# Tuning a nanobody against ribosome-binding factor A

A phenylalanine on a strand of bacterial ribosome-binding factor A offers its aromatic ring to a cluster of side chains on our starting nanobody (VHH). The site around it takes in neighbouring strand, helix and loop residues. All structures and effects described here come from a structural model, so they are likely but unmeasured predictions.

Target sequence: MKISERSQKLAHVIQSQLPALVDKFTTPNQVGFLTVSAVEVSGDLGVADIFVNTIGGPKDYIKYLAKIAPKLQHEIAKIVQTRRVCRFRFVENQAPAYVRKIQDKFED

Starting binder: EVQLVESGGGLVQPGGSLRLSCAASGRTISNFKIGWFRQAPGQEREFVALIRVSTGRTDYSDSAKGRFTISRDNAKNTVYLQMNSLKPEDTGVYFCAAQDDDYPGYIYWGQGTQVTVSS

Structure prediction before any mutation:
Amino acid sequence: MKISERSQKLAHVIQSQLPALVDKFTTPNQVGFLTVSAVEVSGDLGVADIFVNTIGGPKDYIKYLAKIAPKLQHEIAKIVQTRRVCRFRFVENQAPAYVRKIQDKFED
Amino acid sequence: EVQLVESGGGLVQPGGSLRLSCAASGRTISNFKIGWFRQAPGQEREFVALIRVSTGRTDYSDSAKGRFTISRDNAKNTVYLQMNSLKPEDTGVYFCAAQDDDYPGYIYWGQGTQVTVSS
Repeated sequence: MKISERSQKLAHVIQSQLPALVDKFTTPNQVGFLTVSAVEVSGDLGVADIFVNTIGGPKDYIKYLAKIAPKLQHEIAKIVQTRRVCRFRFVENQAPAYVRKIQDKFED
Repeated sequence: EVQLVESGGGLVQPGGSLRLSCAASGRTISNFKIGWFRQAPGQEREFVALIRVSTGRTDYSDSAKGRFTISRDNAKNTVYLQMNSLKPEDTGVYFCAAQDDDYPGYIYWGQGTQVTVSS
């Protein structure tokens, strides 16, 4: 089963462009040292699951990202030259091994 | 792949100063964001300072602003944190972290250097 080429292309654009946009509209005090490890766009282009982690950010950084998601969606829409893009859903994921080593201290 | 080695930690009295170094090897850090984070025992890691190496743009936590300065030396592939007016609250392990702006899914970490400000 293949993800559509359009969904894959949009996911790639989001993954490559979103970190700079977040850096533009936020500070490290709001989101910490943010990583985007993966983006998965639904086949109907309705939702993008954006897998993120942070180091040094507040516990509620996901809520902050969700609050500014419409602004981020607007900026991505401008980059891909369309009226709108899918809704962004930010998901905290398990970090790569070296980042996960630090986060294991917070498991409870 | 990048390796980071922190140095410059130690024991200092309140009001004292320390200069931390984060030496990078493996690749030049010209397109990286590099920051300092600290962790006291039983606490979550907190942001201290960040520099975008390409532009020199810096950001500081509220607790660091006015007392700490992050800087870079591109020739030495090294980032520094000058810490002045140290307080007991600054005690902790200071970690250097680096992220390549072209590959933002990975963060490289050093092993940390201990800073102790005794009252």

Numbering is sequential along each chain and follows no antibody scheme. At the start, target F33 is surrounded by binder K33, F37, L50, A97, Q99 and I107, while target I55 meets the binder's framework residues F37, R45 and W109. On the helical side, binder R52 forms a salt bridge with target D23.

Each trial makes one or more swaps in the parent, the best design so far, and is compared with it.

## Trial 1: R52G + G105H

What is the likely effect of R52G + G105H?

Result: Likely a large loss in binding, so the parent stays.

In the parent, CDR2 residue R52 lies against target D23 and pairs with its charge, while G105 in CDR3 only grazes target T35, V36 and S37. The variant cannot be placed reliably on the target. Glycine removes the salt bridge and histidine may crowd the strand, but this trial cannot separate those effects.

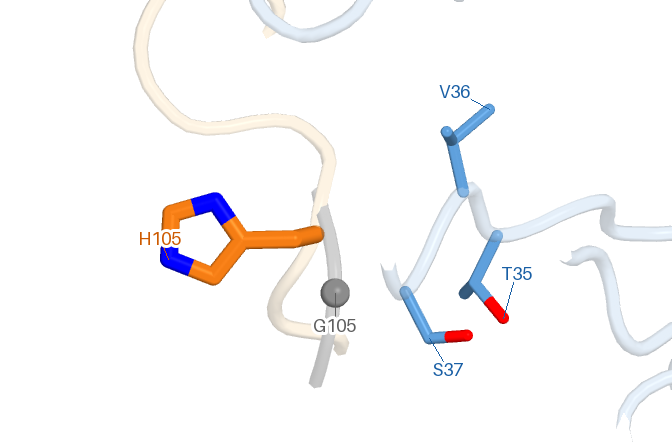
G105H beside target T35, V36 and S37, with the old residue in gray, the new side chain in orange and target residues in blue. These views use one predicted model apiece and draw its polar contacts as dashes; the text follows the consensus of the predictions, so the two can differ.

## Trial 2: R52P

Is the R52P variant an improvement over the parent?

Result: No, it is predicted to be a big step backward, and it is dropped.

Proline cannot reproduce the salt bridge from binder R52 to target D23, and no trustworthy complex emerges. The lost charge pairing is a plausible cause, though proline may also distort CDR2.

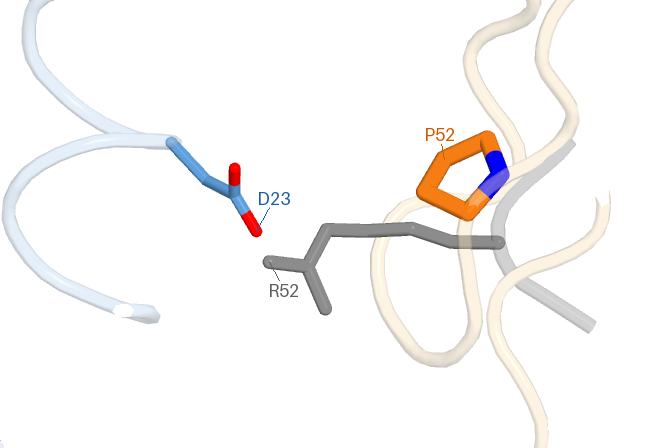
R52P next to target D23.

## Trial 3: D59E + I107V

Would you expect D59E + I107V to loosen the binder's hold?

Result: Yes, the modelled hold loosens, and the parent is kept.

Binder D59 in CDR2 rests on target P28, and I107 in CDR3 on target F33 and T35. One swap lengthens an acid by a carbon, and the other trims a hydrophobic side chain. The variant's position is uncertain, and either could be responsible.

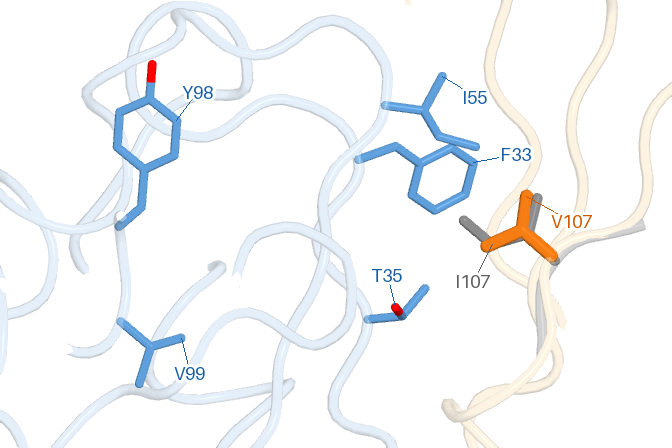
I107V among target F33, T35 and I55.

## Trial 4: Y106T + I107L

Does Y106T + I107L weaken or strengthen the binder's grip?

Result: It greatly weakens the predicted grip, and neither swap is kept.

In the parent's CDR3, Y106 makes no lasting contact with the target, whereas I107 touches target F33 and T35. The variant finds no dependable binding position, so its contacts cannot show which swap matters.

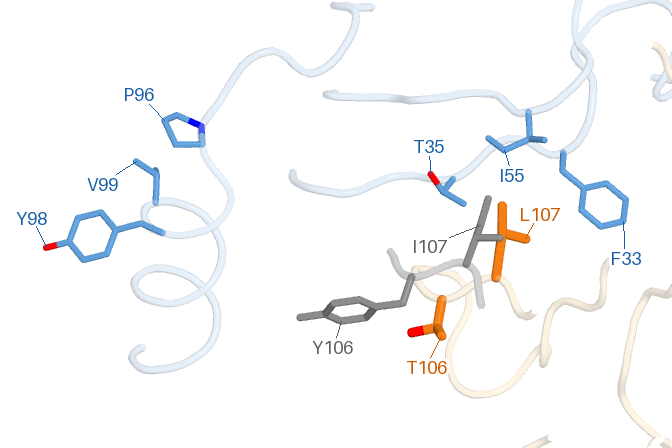
Y106T + I107L near target F33, T35, P96 and Y98.

## Trial 5: R57G

Would R57G count as an affinity-maturing swap?

Result: No, it erodes predicted affinity, and the parent stands.

Binder R57 in CDR2 only brushes target D23 and T26, yet with glycine there the complex becomes uncertain. Such light contact explains little. Arginine may supply useful positive charge near the target's acid, or glycine may leave the loop too flexible.

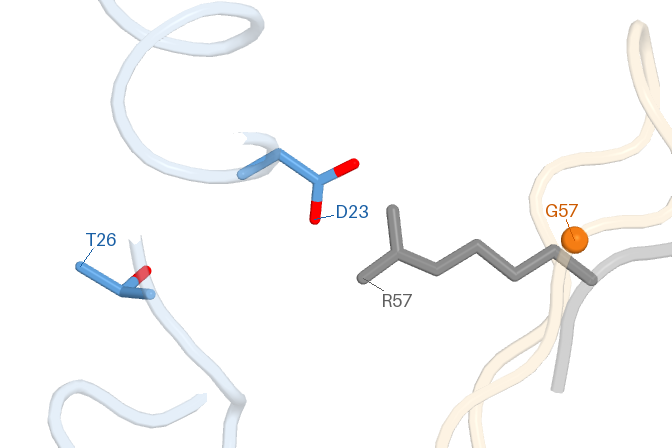
R57G near target D23 and T26.

## Trial 6: Q99K

What is Q99K likely to do to binding?

Result: A large loss is likely, so the swap is discarded.

Binder Q99 in CDR3 lies against target F33 and hydrogen-bonds to the backbone of target L34. The lysine variant has no convincing placement. It probably forfeits that bond and brings a charge into a partly buried spot.

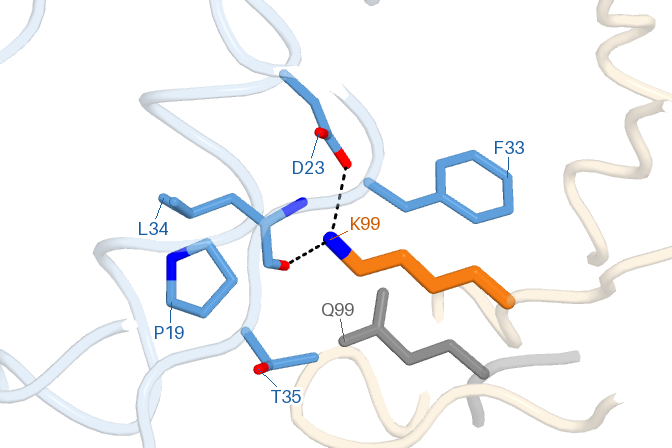
Q99K with target F33, L34 and T35.

## Trial 7: R57I

Does R57I improve on the parent?

Result: No, predicted binding takes a large step backward, and R57 stays.

The parent's faint contacts with target D23 and T26 give way to a poorly defined complex. Flexible glycine and branched isoleucine both do worse here, which suggests that arginine's charge or polar reach is what they lack.

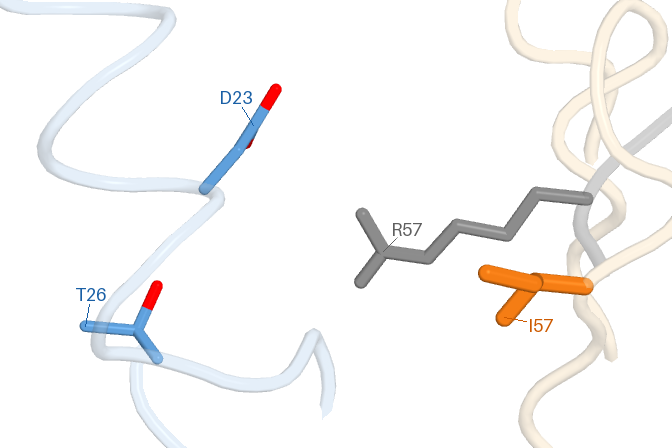
R57I beside target D23 and T26.

## Trial 8: Y106P

Would you expect Y106P to loosen the hold on the target?

Result: Yes, the computed hold loosens sharply, and the parent remains.

Binder Y106 has no stable target contact to lose, and the variant cannot be positioned with confidence, so contacts do not explain this. Tyrosine may support the shape of CDR3, which proline's constrained backbone could disturb.

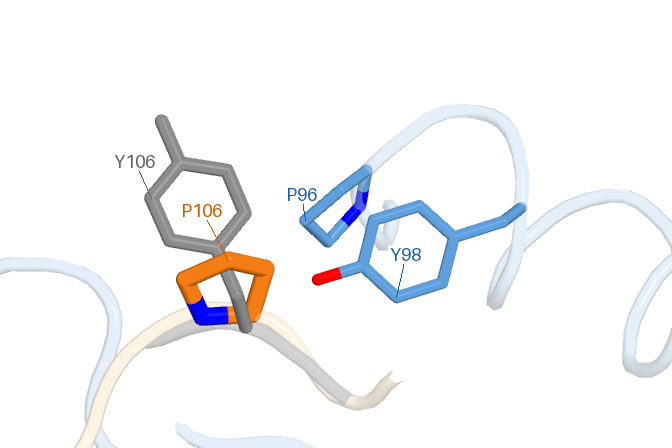
Y106P near target P96 and Y98, with the variant overlaid on the parent's pose.

## Trial 9: I107L

Does I107L weaken or strengthen the grip?

Result: Neither, the predicted grip is essentially unchanged, and the parent keeps I107.

Leucine covers target F33 and T35 as isoleucine does. Binder G105 gains a backbone-to-backbone hydrogen bond with target V36, while binder F37 loses target G56 and binder A97 loses target F33. Since leucine alone is tolerated, the loss in trial 4 points to Y106T or to the combination.

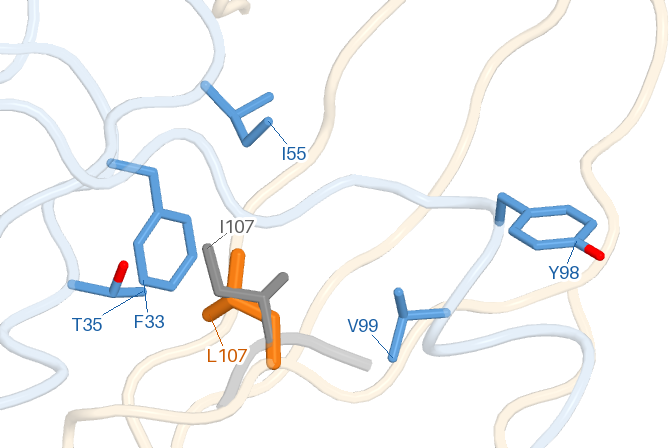
I107L among target F33, T35 and I55.

## Trial 10: I107F

Would I107F be considered affinity-maturing?

Result: No, predicted affinity stays flat, and the swap is not adopted.

Phenylalanine keeps the contacts with target F33 and T35 and also reaches target I55, as the binder shifts. There seems to be room for a ring, but touching more of the target brings no clear benefit.

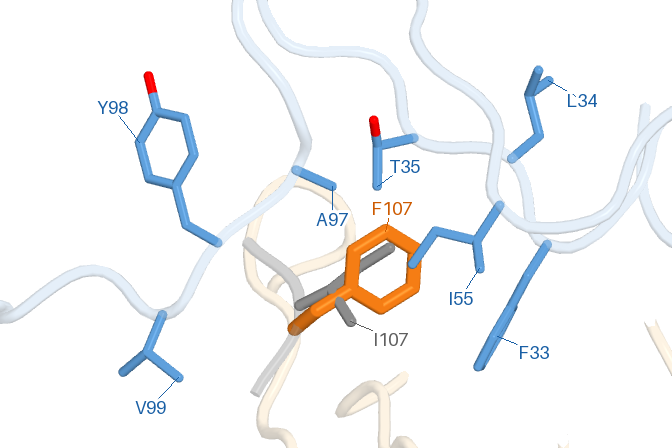
I107F with target F33, L34, T35 and I55.

## Trial 11: R57Y + A97K

What is the likely effect of R57Y + A97K?

Result: Likely a severe loss in binding, leaving the parent in place.

Binder R57 skims target D23 and T26, and the small A97 in CDR3 sits against target F33. The variant yields no reliable complex. Lysine may bury a charge beside the ring, but replacing R57 has already been costly, so the blame cannot be assigned.

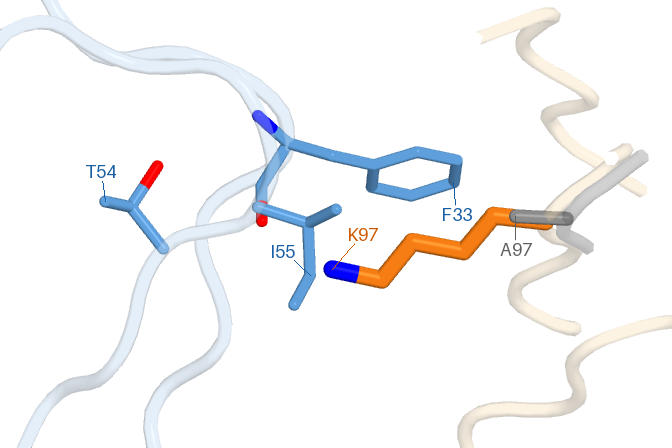
A97K near target F33, T54 and I55, with the variant overlaid on the parent's pose.

## Trial 12: I107V

Is the I107V variant an improvement over the parent?

Result: No, its predicted binding is on par, and the parent is retained.

The shorter valine only just reaches target F33 and T35, at no evident cost. Binder position 107 thus accepts hydrophobic side chains of several sizes. This also implicates D59E, alone or in combination, in trial 3.

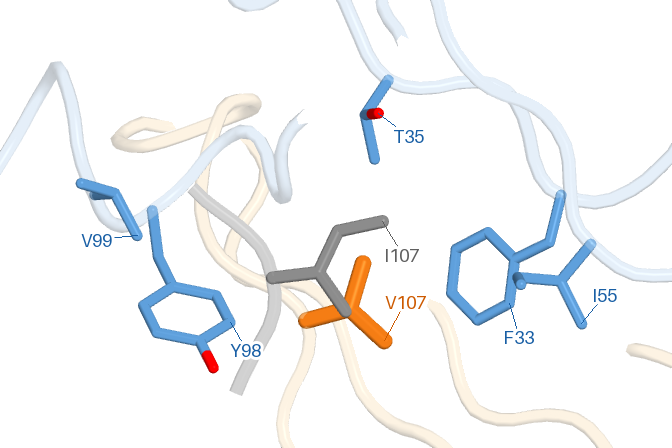
I107V beside target F33, T35 and I55.

## Trial 13: A97F

Would you expect A97F to loosen the binder's hold?

Result: Yes, the hold is predicted to loosen, so alanine stays.

The methyl group of binder A97 fits against target F33, whereas the phenylalanine variant has no well-defined placement. Aromatic rings often pack well together, but this spot probably lacks the space.

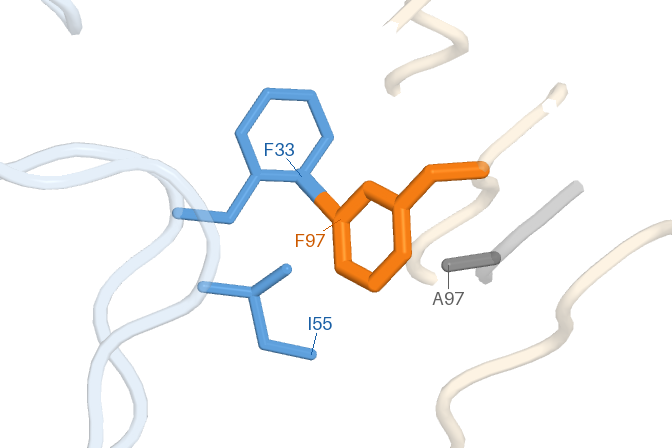
A97F next to target F33 and I55.

## Trial 14: K33A + R57K

Does K33A + R57K weaken or strengthen the grip on the target?

Result: It weakens the modelled grip greatly, and both swaps are dropped.

Binder K33 in CDR1 lies along target F33, and alanine removes most of that side chain. R57K keeps a positive charge near target D23 and T26 but changes its shape and hydrogen bonding. The resulting complex is uncertain, and neither swap is isolated.

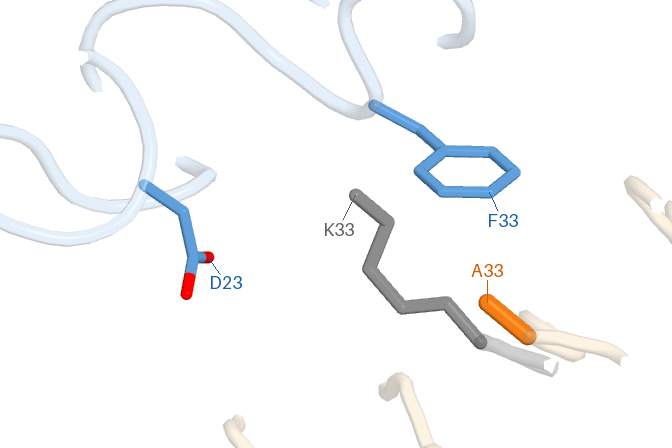
K33A with target D23 and F33.

## Trial 15: A98G + Q99I

Would A98G + Q99I count as affinity-maturing?

Result: No, computed affinity stays level, and the parent carries on.

Glycine gives up binder A98's slight touch on target F33. Isoleucine loses Q99's hydrogen bond to target L34 but presses against target F33 and T35. The binder shifts, losing contacts from its F37 to target G56 and its P104 to target P19, along with Y60's backbone hydrogen bond to target N29. Hydrophobic packing may compensate in a way that lysine at position 99 cannot.

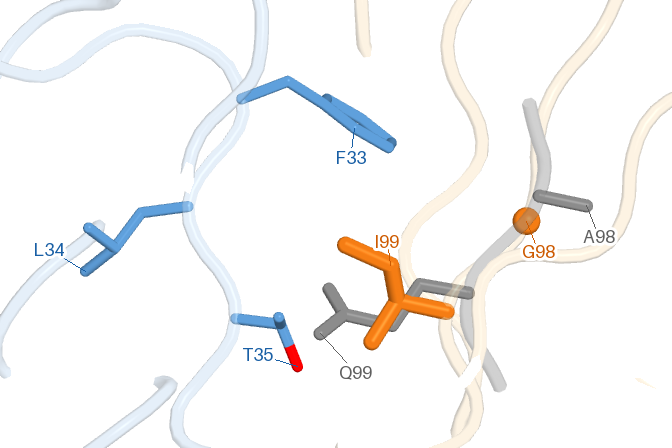
A98G + Q99I along target F33, L34 and T35.

## Trial 16: D101L

What is the likely effect of D101L?

Result: Likely a gain in binding, and this variant becomes the parent.

Binder D101 in CDR3 has no persistent target contact, whereas leucine rests against target D23. As the binder moves, its F47 meets target N29, its D59 meets target T27, and its R57 hydrogen-bonds to the backbone of target T26. The swap plausibly relieves repulsion between acids while adding packing surface.

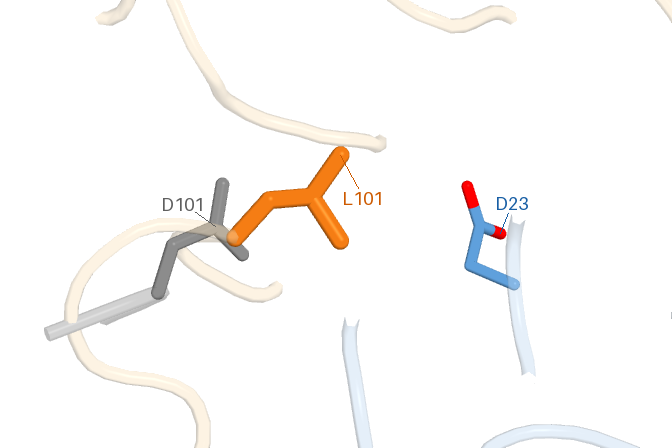
D101L beside target D23.

## Trial 17: T58I + L101F

Is T58I + L101F an improvement over the new parent?

Result: Yes, predicted binding improves greatly, and both swaps are carried forward.

Binder position 58 in CDR2 makes no sustained target contact before or after. At position 101, phenylalanine keeps leucine's contact with target D23 and extends over target P19 and A20, although binder F37 loses target G56. A broad ring should suit this nonpolar stretch of helix. Still, neither swap is tested alone, and T58I may contribute indirectly.

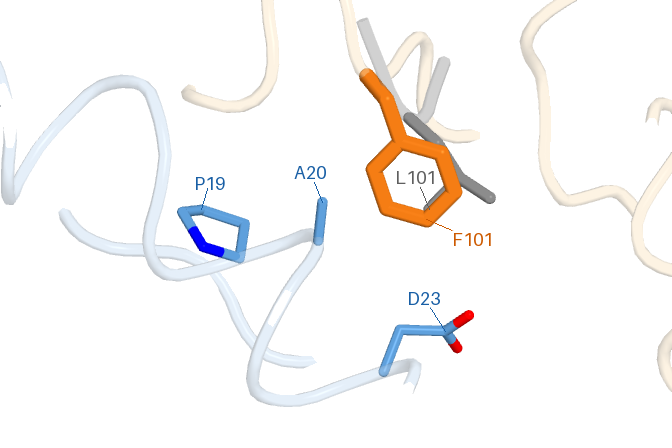
L101F with target P19, A20 and D23.

## Trial 18: R52H

Would you expect R52H to loosen this parent's hold?

Result: Yes, the predicted hold becomes far looser, so R52 stays.

Histidine touches target D23 and hydrogen-bonds to it, but arginine's salt bridge is gone. Binder D59 also loses target T27, and binder P104 loses target S16. Alongside the glycine and proline variants, this suggests a need for positive charge that a mostly neutral histidine cannot meet.

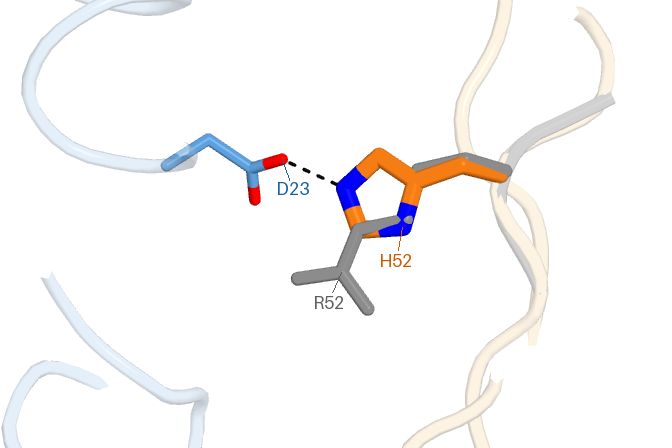
R52H next to target D23, with the parent overlaid on the variant's pose.

## Trial 19: D59E

Does D59E weaken or strengthen the binder's grip?

Result: It severely weakens the computed grip, and the parent is unchanged.

Glutamate contacts target T27 and P28 just as aspartate does, and binder R52 even gains a hydrogen bond to the backbone of target D23. The contacts do not explain the loss, though its direction agrees with trial 3.

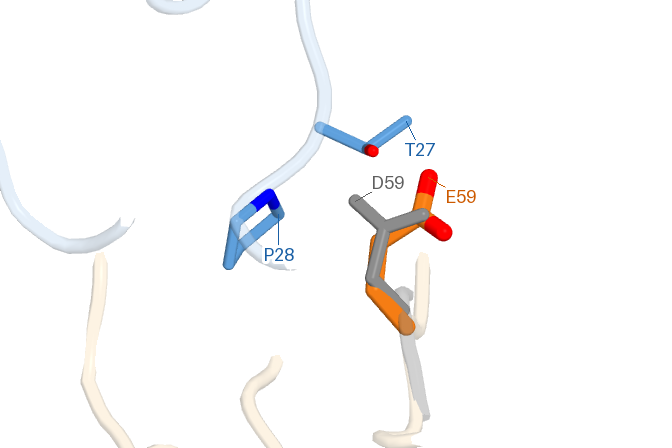
D59E against target T27 and P28.

## The best design

The best design comes from trial 17. It differs from the start by T58I + D101F and is predicted to bind far better, with moderate confidence in the modelled interface.

Final binder: EVQLVESGGGLVQPGGSLRLSCAASGRTISNFKIGWFRQAPGQEREFVALIRVSTGRIDYSDSAKGRFTISRDNAKNTVYLQMNSLKPEDTGVYFCAAQDFDYPGYIYWGQGTQVTVSS

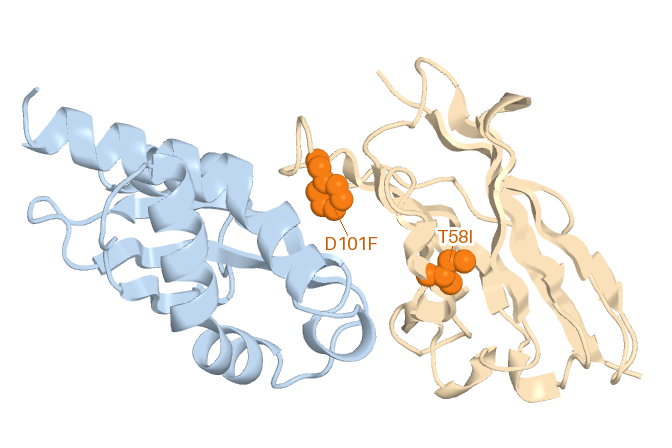
The whole final complex, with the target in pale blue, the binder in pale orange and the side chains changed from the start as orange spheres.

## What this target wants from a binder

The predictions favor enclosing target F33 with binder K33, F37, L50, Q99 and I107, and covering target I55 with binder F37, R45 and W109. Binder position 107 accepts various hydrophobic side chains, while 97 is best left small. Position 99 suits glutamine, which bonds to the backbone of target L34, and tolerates isoleucine alongside A98G.

Around target D23, they favor positive charge: binder K33 and R52 form salt bridges with it, and R57 bonds to the backbone of target D23 and T26. Binder position 101 does better hydrophobic than acidic, and the best design, which also carries I58, lays a phenylalanine over target P19 and A20. Binder F47, D59 and Y60 hold the target stretch from T27 to N29, and binder P104 meets target S16 and P19.

In the binder, the predictions argue against replacing R52 or R57, putting lysine at 99, adding bulk at 97 or lengthening D59. They also favor keeping Y106, even though it has no lasting contact with the target.